# A minibinder for a DUF5063 protein

A phenylalanine sits partway along a helix of the target, a DUF5063 domain-containing protein from Bacteroidota, with nonpolar neighbors on one side and mostly charged ones on the other. A 73-residue minibinder lays two helices across this site. All structures and outcomes here are computed by a structural model: plausible, but never measured.

Target sequence: MDNHSKHPVFHRNVVEMLAVAFEYCRFMEKLENVDKLDLASYLLKVLPLLYVKGELLPEIEVEYPEANERFVIEEEWEGLFNHIRIILGTDDIYFTFDPPAYGWGESLKTSLAEHLADIYQDMKDFVVLYQKNSLAAKENAVAECRHLFLDHWGPRVASSLLAFHYLYHNGDKPYFANSGQ

Starting binder: DDLIDLIIKVLLIMDDDNGNNDKLLELLQRLLEVLYKGDFGDDDDDDDDDEEEGKKEAEEIIEQIKEEIKKNQ

Backbone model:
Amino acid sequence: MDNHSKHPVFHRNVVEMLAVAFEYCRFMEKLENVDKLDLASYLLKVLPLLYVKGELLPEIEVEYPEANERFVIEEEWEGLFNHIRIILGTDDIYFTFDPPAYGWGESLKTSLAEHLADIYQDMKDFVVLYQKNSLAAKENAVAECRHLFLDHWGPRVASSLLAFHYLYHNGDKPYFANSGQ
Amino acid sequence: DDLIDLIIKVLLIMDDDNGNNDKLLELLQRLLEVLYKGDFGDDDDDDDDDEEEGKKEAEEIIEQIKEEIKKNQ
């Protein structure tokens, strides 16, 4: 009964997800000397890692859902959002698709800074909750991270990766609203 | 070396070794715990002396990870 190391929340895939999520949060909290191309270069490495590790998260049965908790407050989210928006400037706005909601062929206009801050919120809540000294907290952290991967941060990672691919590699920005500025 | 580059190397080695590198996994887990306390301000909000001690411990763990990476190359 005391062999916590065999519990699914201690699986290698969770440790690896935690490592990548932690690194994302650490980088996003230290942006003061990061310019646009530094940001894009970093994201081209970390976004694919976040996605593959999110896809590999084990399914967790949560016994005590009352141990779930959020940590990123609105002020922290807005601070990060505004900082990234300043770094990206006119490249912040890009086009993506939401096929289930809008049907075939329609694009959506959105903010990269908004998506990156949303990813940060989900990653930070995961990291902080997982690090609590409670098995129930760890169960909720992994389960919620996996749940939000499907509907929230996973799609945001995927769409952002495409945008940063073009921003960094091509110089032309077919998905950006103000690429000429 | 940037931390992301070190993490990439660790993940590649652990995947190539078929997930049987317990020392590298242990070191990664310890690094995450140390960095979390130092960088993210644990609920305890310790003073500057604890932050500097955490940085030294993290640097030691990183060097151990680098040595373990060399053993697997």

That phenylalanine is the target's F22. Every mutation is in the binder, and each variant is built on and compared with the baseline, the best design so far.

## The surface around target E23 and A19

Is I7A with L11V bad news for predicted binding? Yes, it suffers badly, and the starting design remains the baseline. There, binder I7 rests against target E23, and L11 against target E16 and K53. The variant cannot be placed reliably on the target. Both mutations shorten nonpolar side chains on helix 1 and may leave gaps, though their effects cannot be separated.

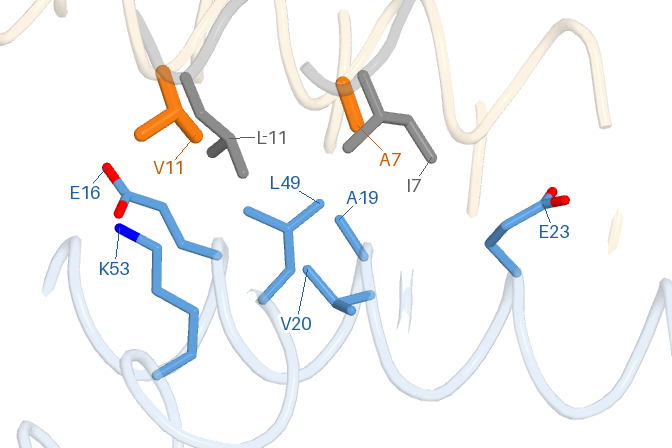
L11V and I7A laid onto the baseline's pose near target E16, E23 and K53, with old side chains gray, new ones orange and target residues blue. Here and below, any dashes link polar atoms that lie close in one sampled model; only those that persist from model to model count as bonds in the text.

How does predicted binding shift, if at all, with I4V and M14Q? It shifts downward, and the pair is dropped. Binder I4 lies among target E23, Y42, K45 and V46, while M14 touches target R12 and E16 and hydrogen-bonds to R12 through the backbone. The variant's position is uncertain. Valine's shorter reach or glutamine's polarity could be responsible.

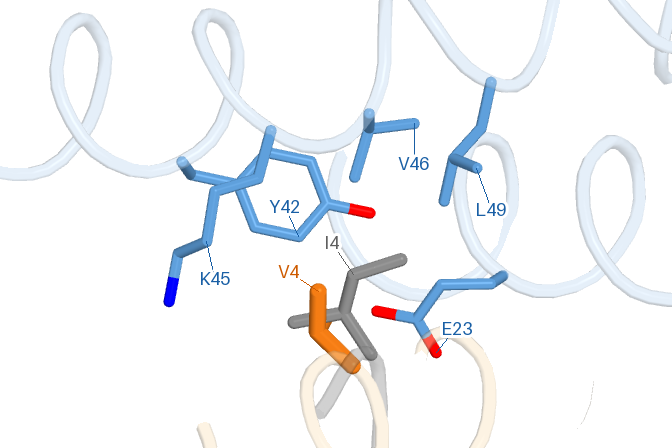
I4V beside target E23, Y42, K45 and V46.

True or false: would L3W with L28W outperform the baseline in the model? False, it falls far short. Binder L3 leans on target E23, and L28 covers target A19. No dependable complex emerges with the tryptophans. An alanine lets a partner helix come close, so a bulky ring facing A19 may prop the surfaces apart.

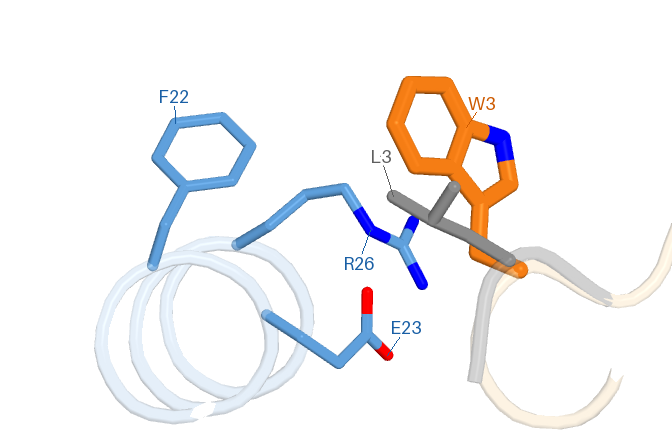
L3W near target F22, E23 and R26.

## From target R26 across the helical face

How does I7N with D39L compare with the baseline? It is predicted to do much worse and is set aside. Binder I7 touches target E23, and D39 forms salt bridges with target R26 and K30. The model cannot settle where this variant sits. Leucine cannot pair with those positive charges, and asparagine puts a polar group into a nonpolar stripe, so either could hurt.

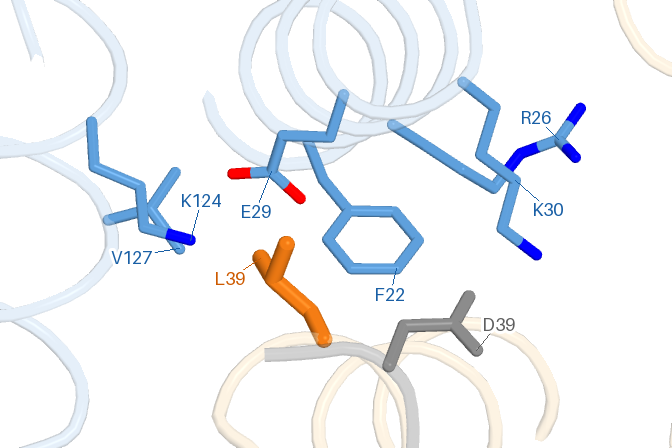
D39L near target R26, E29 and K30.

Do L3F and D43F spell trouble? No, predicted binding rises, and this variant becomes the baseline. Binder F3 meets target E23 as leucine did, while loop position 43 makes no lasting contact before or after. Binder L28 gains target V15, but I7 loses target E23 and D39 loses target K30. The ring may cover E23's carbon chain better, though the contacts do not clearly explain the gain or credit either mutation.

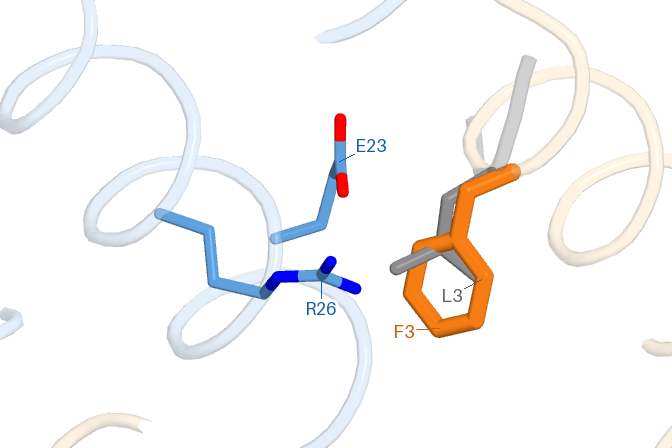
L3F beside target E23 and R26.

Which way does predicted binding move with D5P and L28K? Sharply downward, so neither is kept. In the baseline, binder D5 forms a salt bridge with target K45, and L28 sits against target V15 and A19. The variant finds no convincing placement. Proline removes the charge and can disturb a helix, while lysine brings a charge to a nonpolar patch; both are plausible causes.

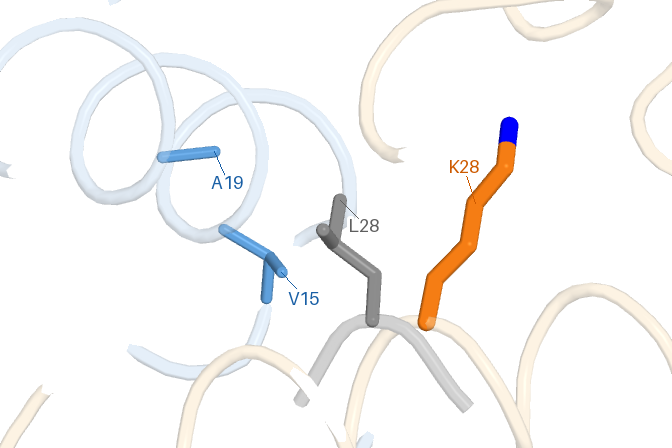
L28K laid onto the baseline's pose, facing target V15 and A19.

Is it true that F40M would beat the baseline? No, the two are predicted to roughly tie, and F40 stays. Binder F40 nestles among target F22, C25, R26, E29, K124 and V127. Methionine holds none of these steadily, and binder D39 also loses its salt bridge to target R26. The contacts do not explain the tie, which suggests that a well-surrounded residue need not be essential.

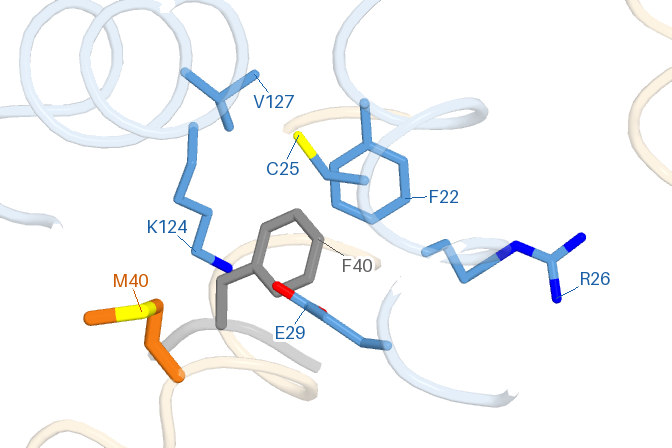
F40M among target F22, C25, R26, E29, K124 and V127.

How do I4L and D39E measure up? They probably outperform the baseline in the model, and both are carried forward. Binder L4 keeps target E23, Y42 and K45 but gives up V46. E39 preserves the salt bridge to target R26 and also lies against that arginine, perhaps thanks to its extra carbon. Binder F3 gains target R26 and I7 regains target E23, while I8 loses target K45. Either mutation could account for the improvement.

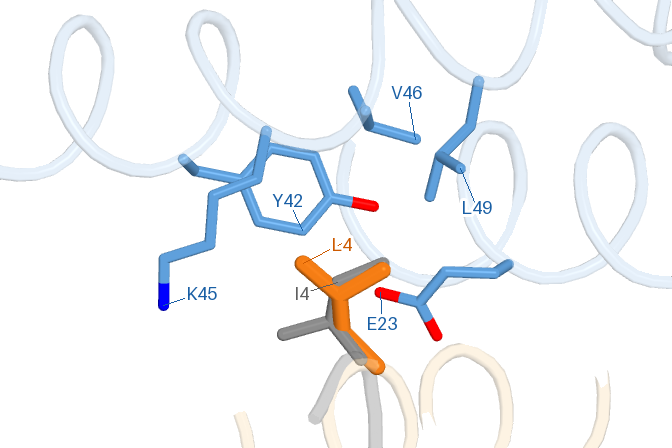
I4L beside target E23, Y42, K45 and V46.

Is the combination of I7V, L35I and Y36H bad news? Yes, predicted binding drops steeply, and the baseline stands. Binder I7 contacts target A19 and E23, L35 contacts target F22, and Y36 spreads over target V127, V128 and Q131. The variant's placement is unreliable. Valine is shorter, isoleucine branches closer to the backbone, and histidine is smaller and more polar than tyrosine, so the fit may loosen in several places.

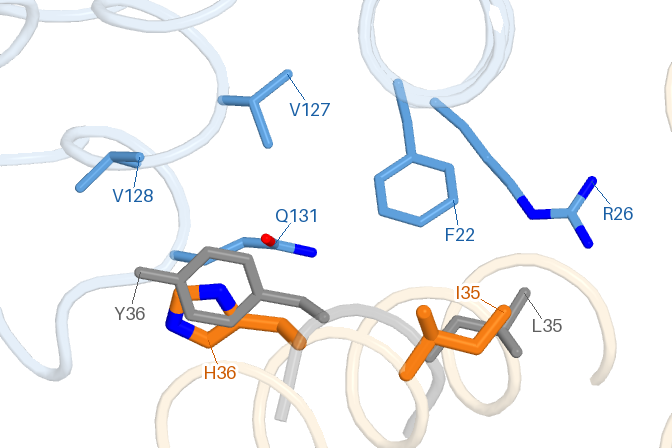
Y36H and L35I near target F22, V127, V128 and Q131.

What happens to predicted binding with F3K, L4R and E39W? It shifts far downward, and all are discarded. Binder F3 touches target E23 and R26, L4 touches target E23, Y42 and K45, and E39 pairs with target R26. No trustworthy arrangement replaces these contacts. Although target E23 is acidic, the new positive charges may be repelled by nearby R26 and K45, and tryptophan cannot form a salt bridge.

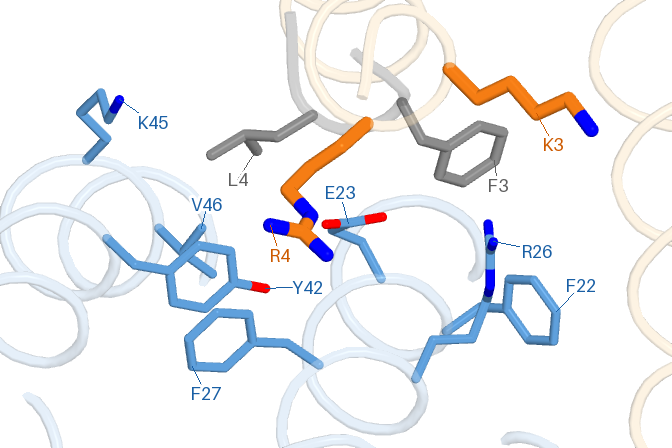
L4R and F3K near target E23, R26, Y42 and K45.

## Between target E16 and K53

True or false: would L11F bind better than the baseline in the model? True, and it becomes the new baseline. Binder L11 touches target E16 and K53; phenylalanine keeps both and reaches target V20 and L49 as well. The gain comes even though binder F3 loses target R26 and I7 loses target E23. This mutation is made alone, so the credit is its own, and the likely reason is that the ring fills nonpolar space beyond leucine's reach.

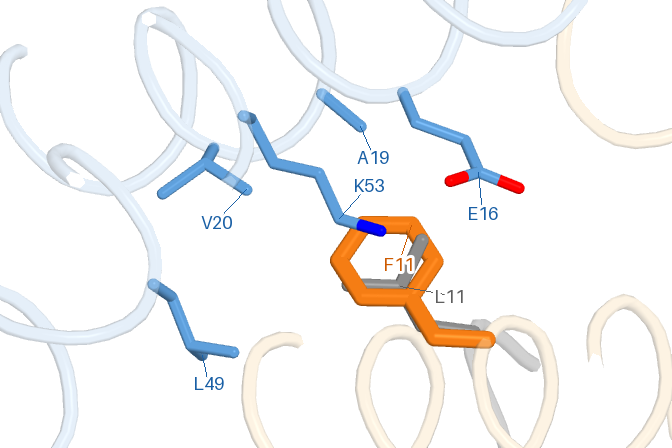
L11F among target E16, V20, L49 and K53.

## The edges at target Q131, L49 and F22

How does E33Q fare against the baseline? It probably matches it in predicted binding and is not adopted. Binder position 33 only grazes target Q131, whether it holds glutamate or glutamine. Removing the charge creates no new interaction, which fits the unchanged outcome.

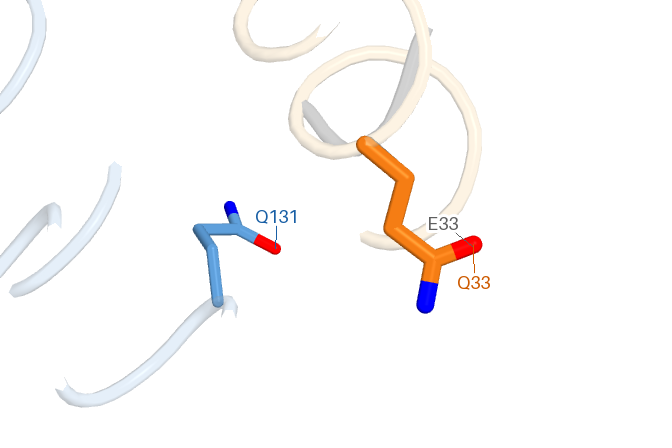
E33Q beside target Q131.

Are I8T, D17E and E33H bad news together? No, good news: predicted binding rises, and all three enter the baseline. Binder H33 forms a hydrogen bond with target Q131, which glutamate only brushed. T8 retains just a slight touch of target L49, where isoleucine sat firmly, and position 17 has no persistent contact either way. Binder L4 loses target K45, and M14 loses its backbone hydrogen bond to target R12. The histidine's bond is an appealing explanation, but no variant isolates it.

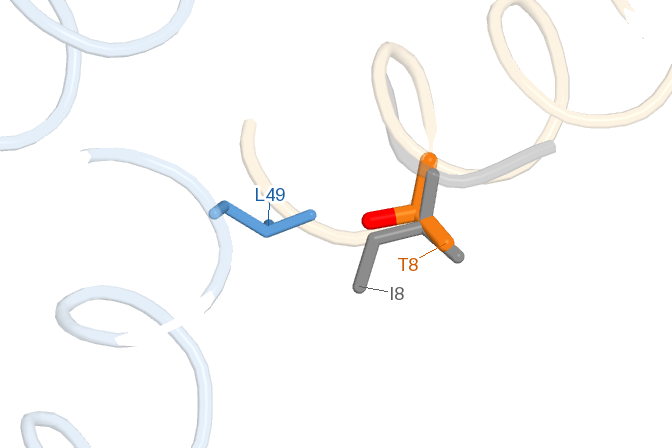
I8T beside target L49.

Does predicted binding shift with L35M and G41M? Not appreciably, so the baseline stays. Binder M35 keeps leucine's contact with target F22 and extends to target R26, while loop position 41 makes no steady contact with either side chain. A flexible nonpolar residue appears to serve about as well as leucine here.

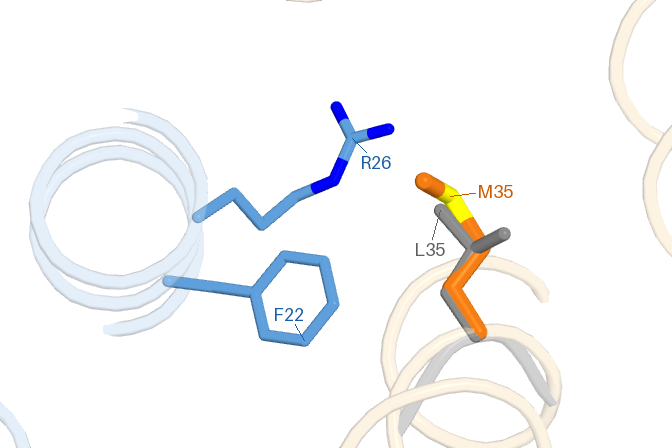
L35M beside target F22 and R26.

Is it true that T8L with G41M would outperform the baseline? No, the prediction is about level, and neither is kept. Binder L8 restores a full contact with target L49, which threonine only skims, and M41 again has no regular partner on the target. Filling out position 8 seems to add little, which also makes threonine a doubtful source of the earlier gain.

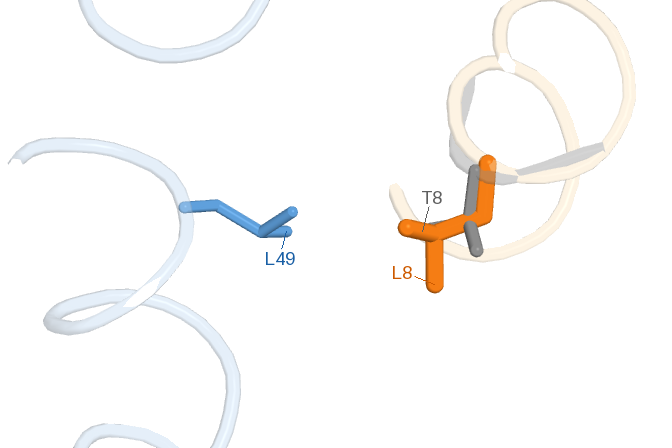
T8L beside target L49.

## The whole interface

The best design overall carries L3F, I4L, I8T, L11F, D17E, E33H, D39E and D43F. It is predicted to bind far better than the starting design, and its interface is modelled with confidence.

Final binder: DDFLDLITKVFLIMDDENGNNDKLLELLQRLLHVLYKGEFGDFDDDDDDDEEEGKKEAEEIIEQIKEEIKKNQ

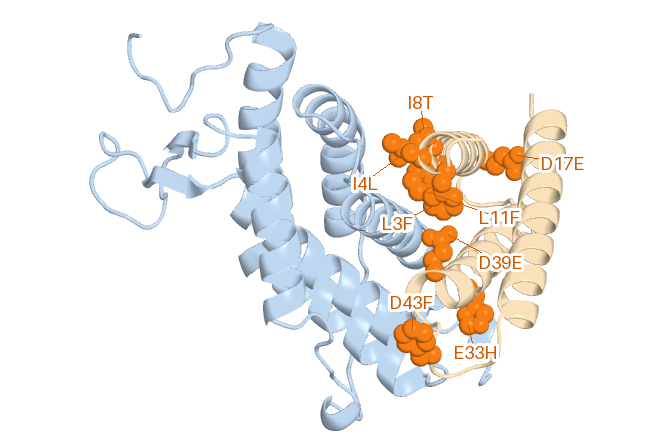
The final complex, with the target pale blue, the binder pale orange and side chains that differ from the start as orange spheres.

The predictions favor a nonpolar stripe on each binder helix. On helix 1, F3 and L4 cover target F22, E23 and Y42, I7 meets target A19 and V20, and F11 spans target E16, V20 and K53. That aromatic ring at position 11 is the best-supported single choice. On helix 2, leucines 25, 28, 32 and 35 follow the target from V15 to F22, and Y36 covers target V127 and V128.

At the edges, the models favor complementary polar groups: binder E39 for target R26, binder D15 for target R12, and binder H33 for target Q131. Positions 8, 35 and 40 appear to allow some choice, and extra contacts there bring no clear predicted benefit.

The predictions argue against shrinking positions 4, 7, 11 or 36, putting charges or tryptophans at 3 or 28, adding a positive charge at 4 or a proline at 5, and losing the acid at 39. Each of these warnings comes from mutations made in combination, so none is established on its own.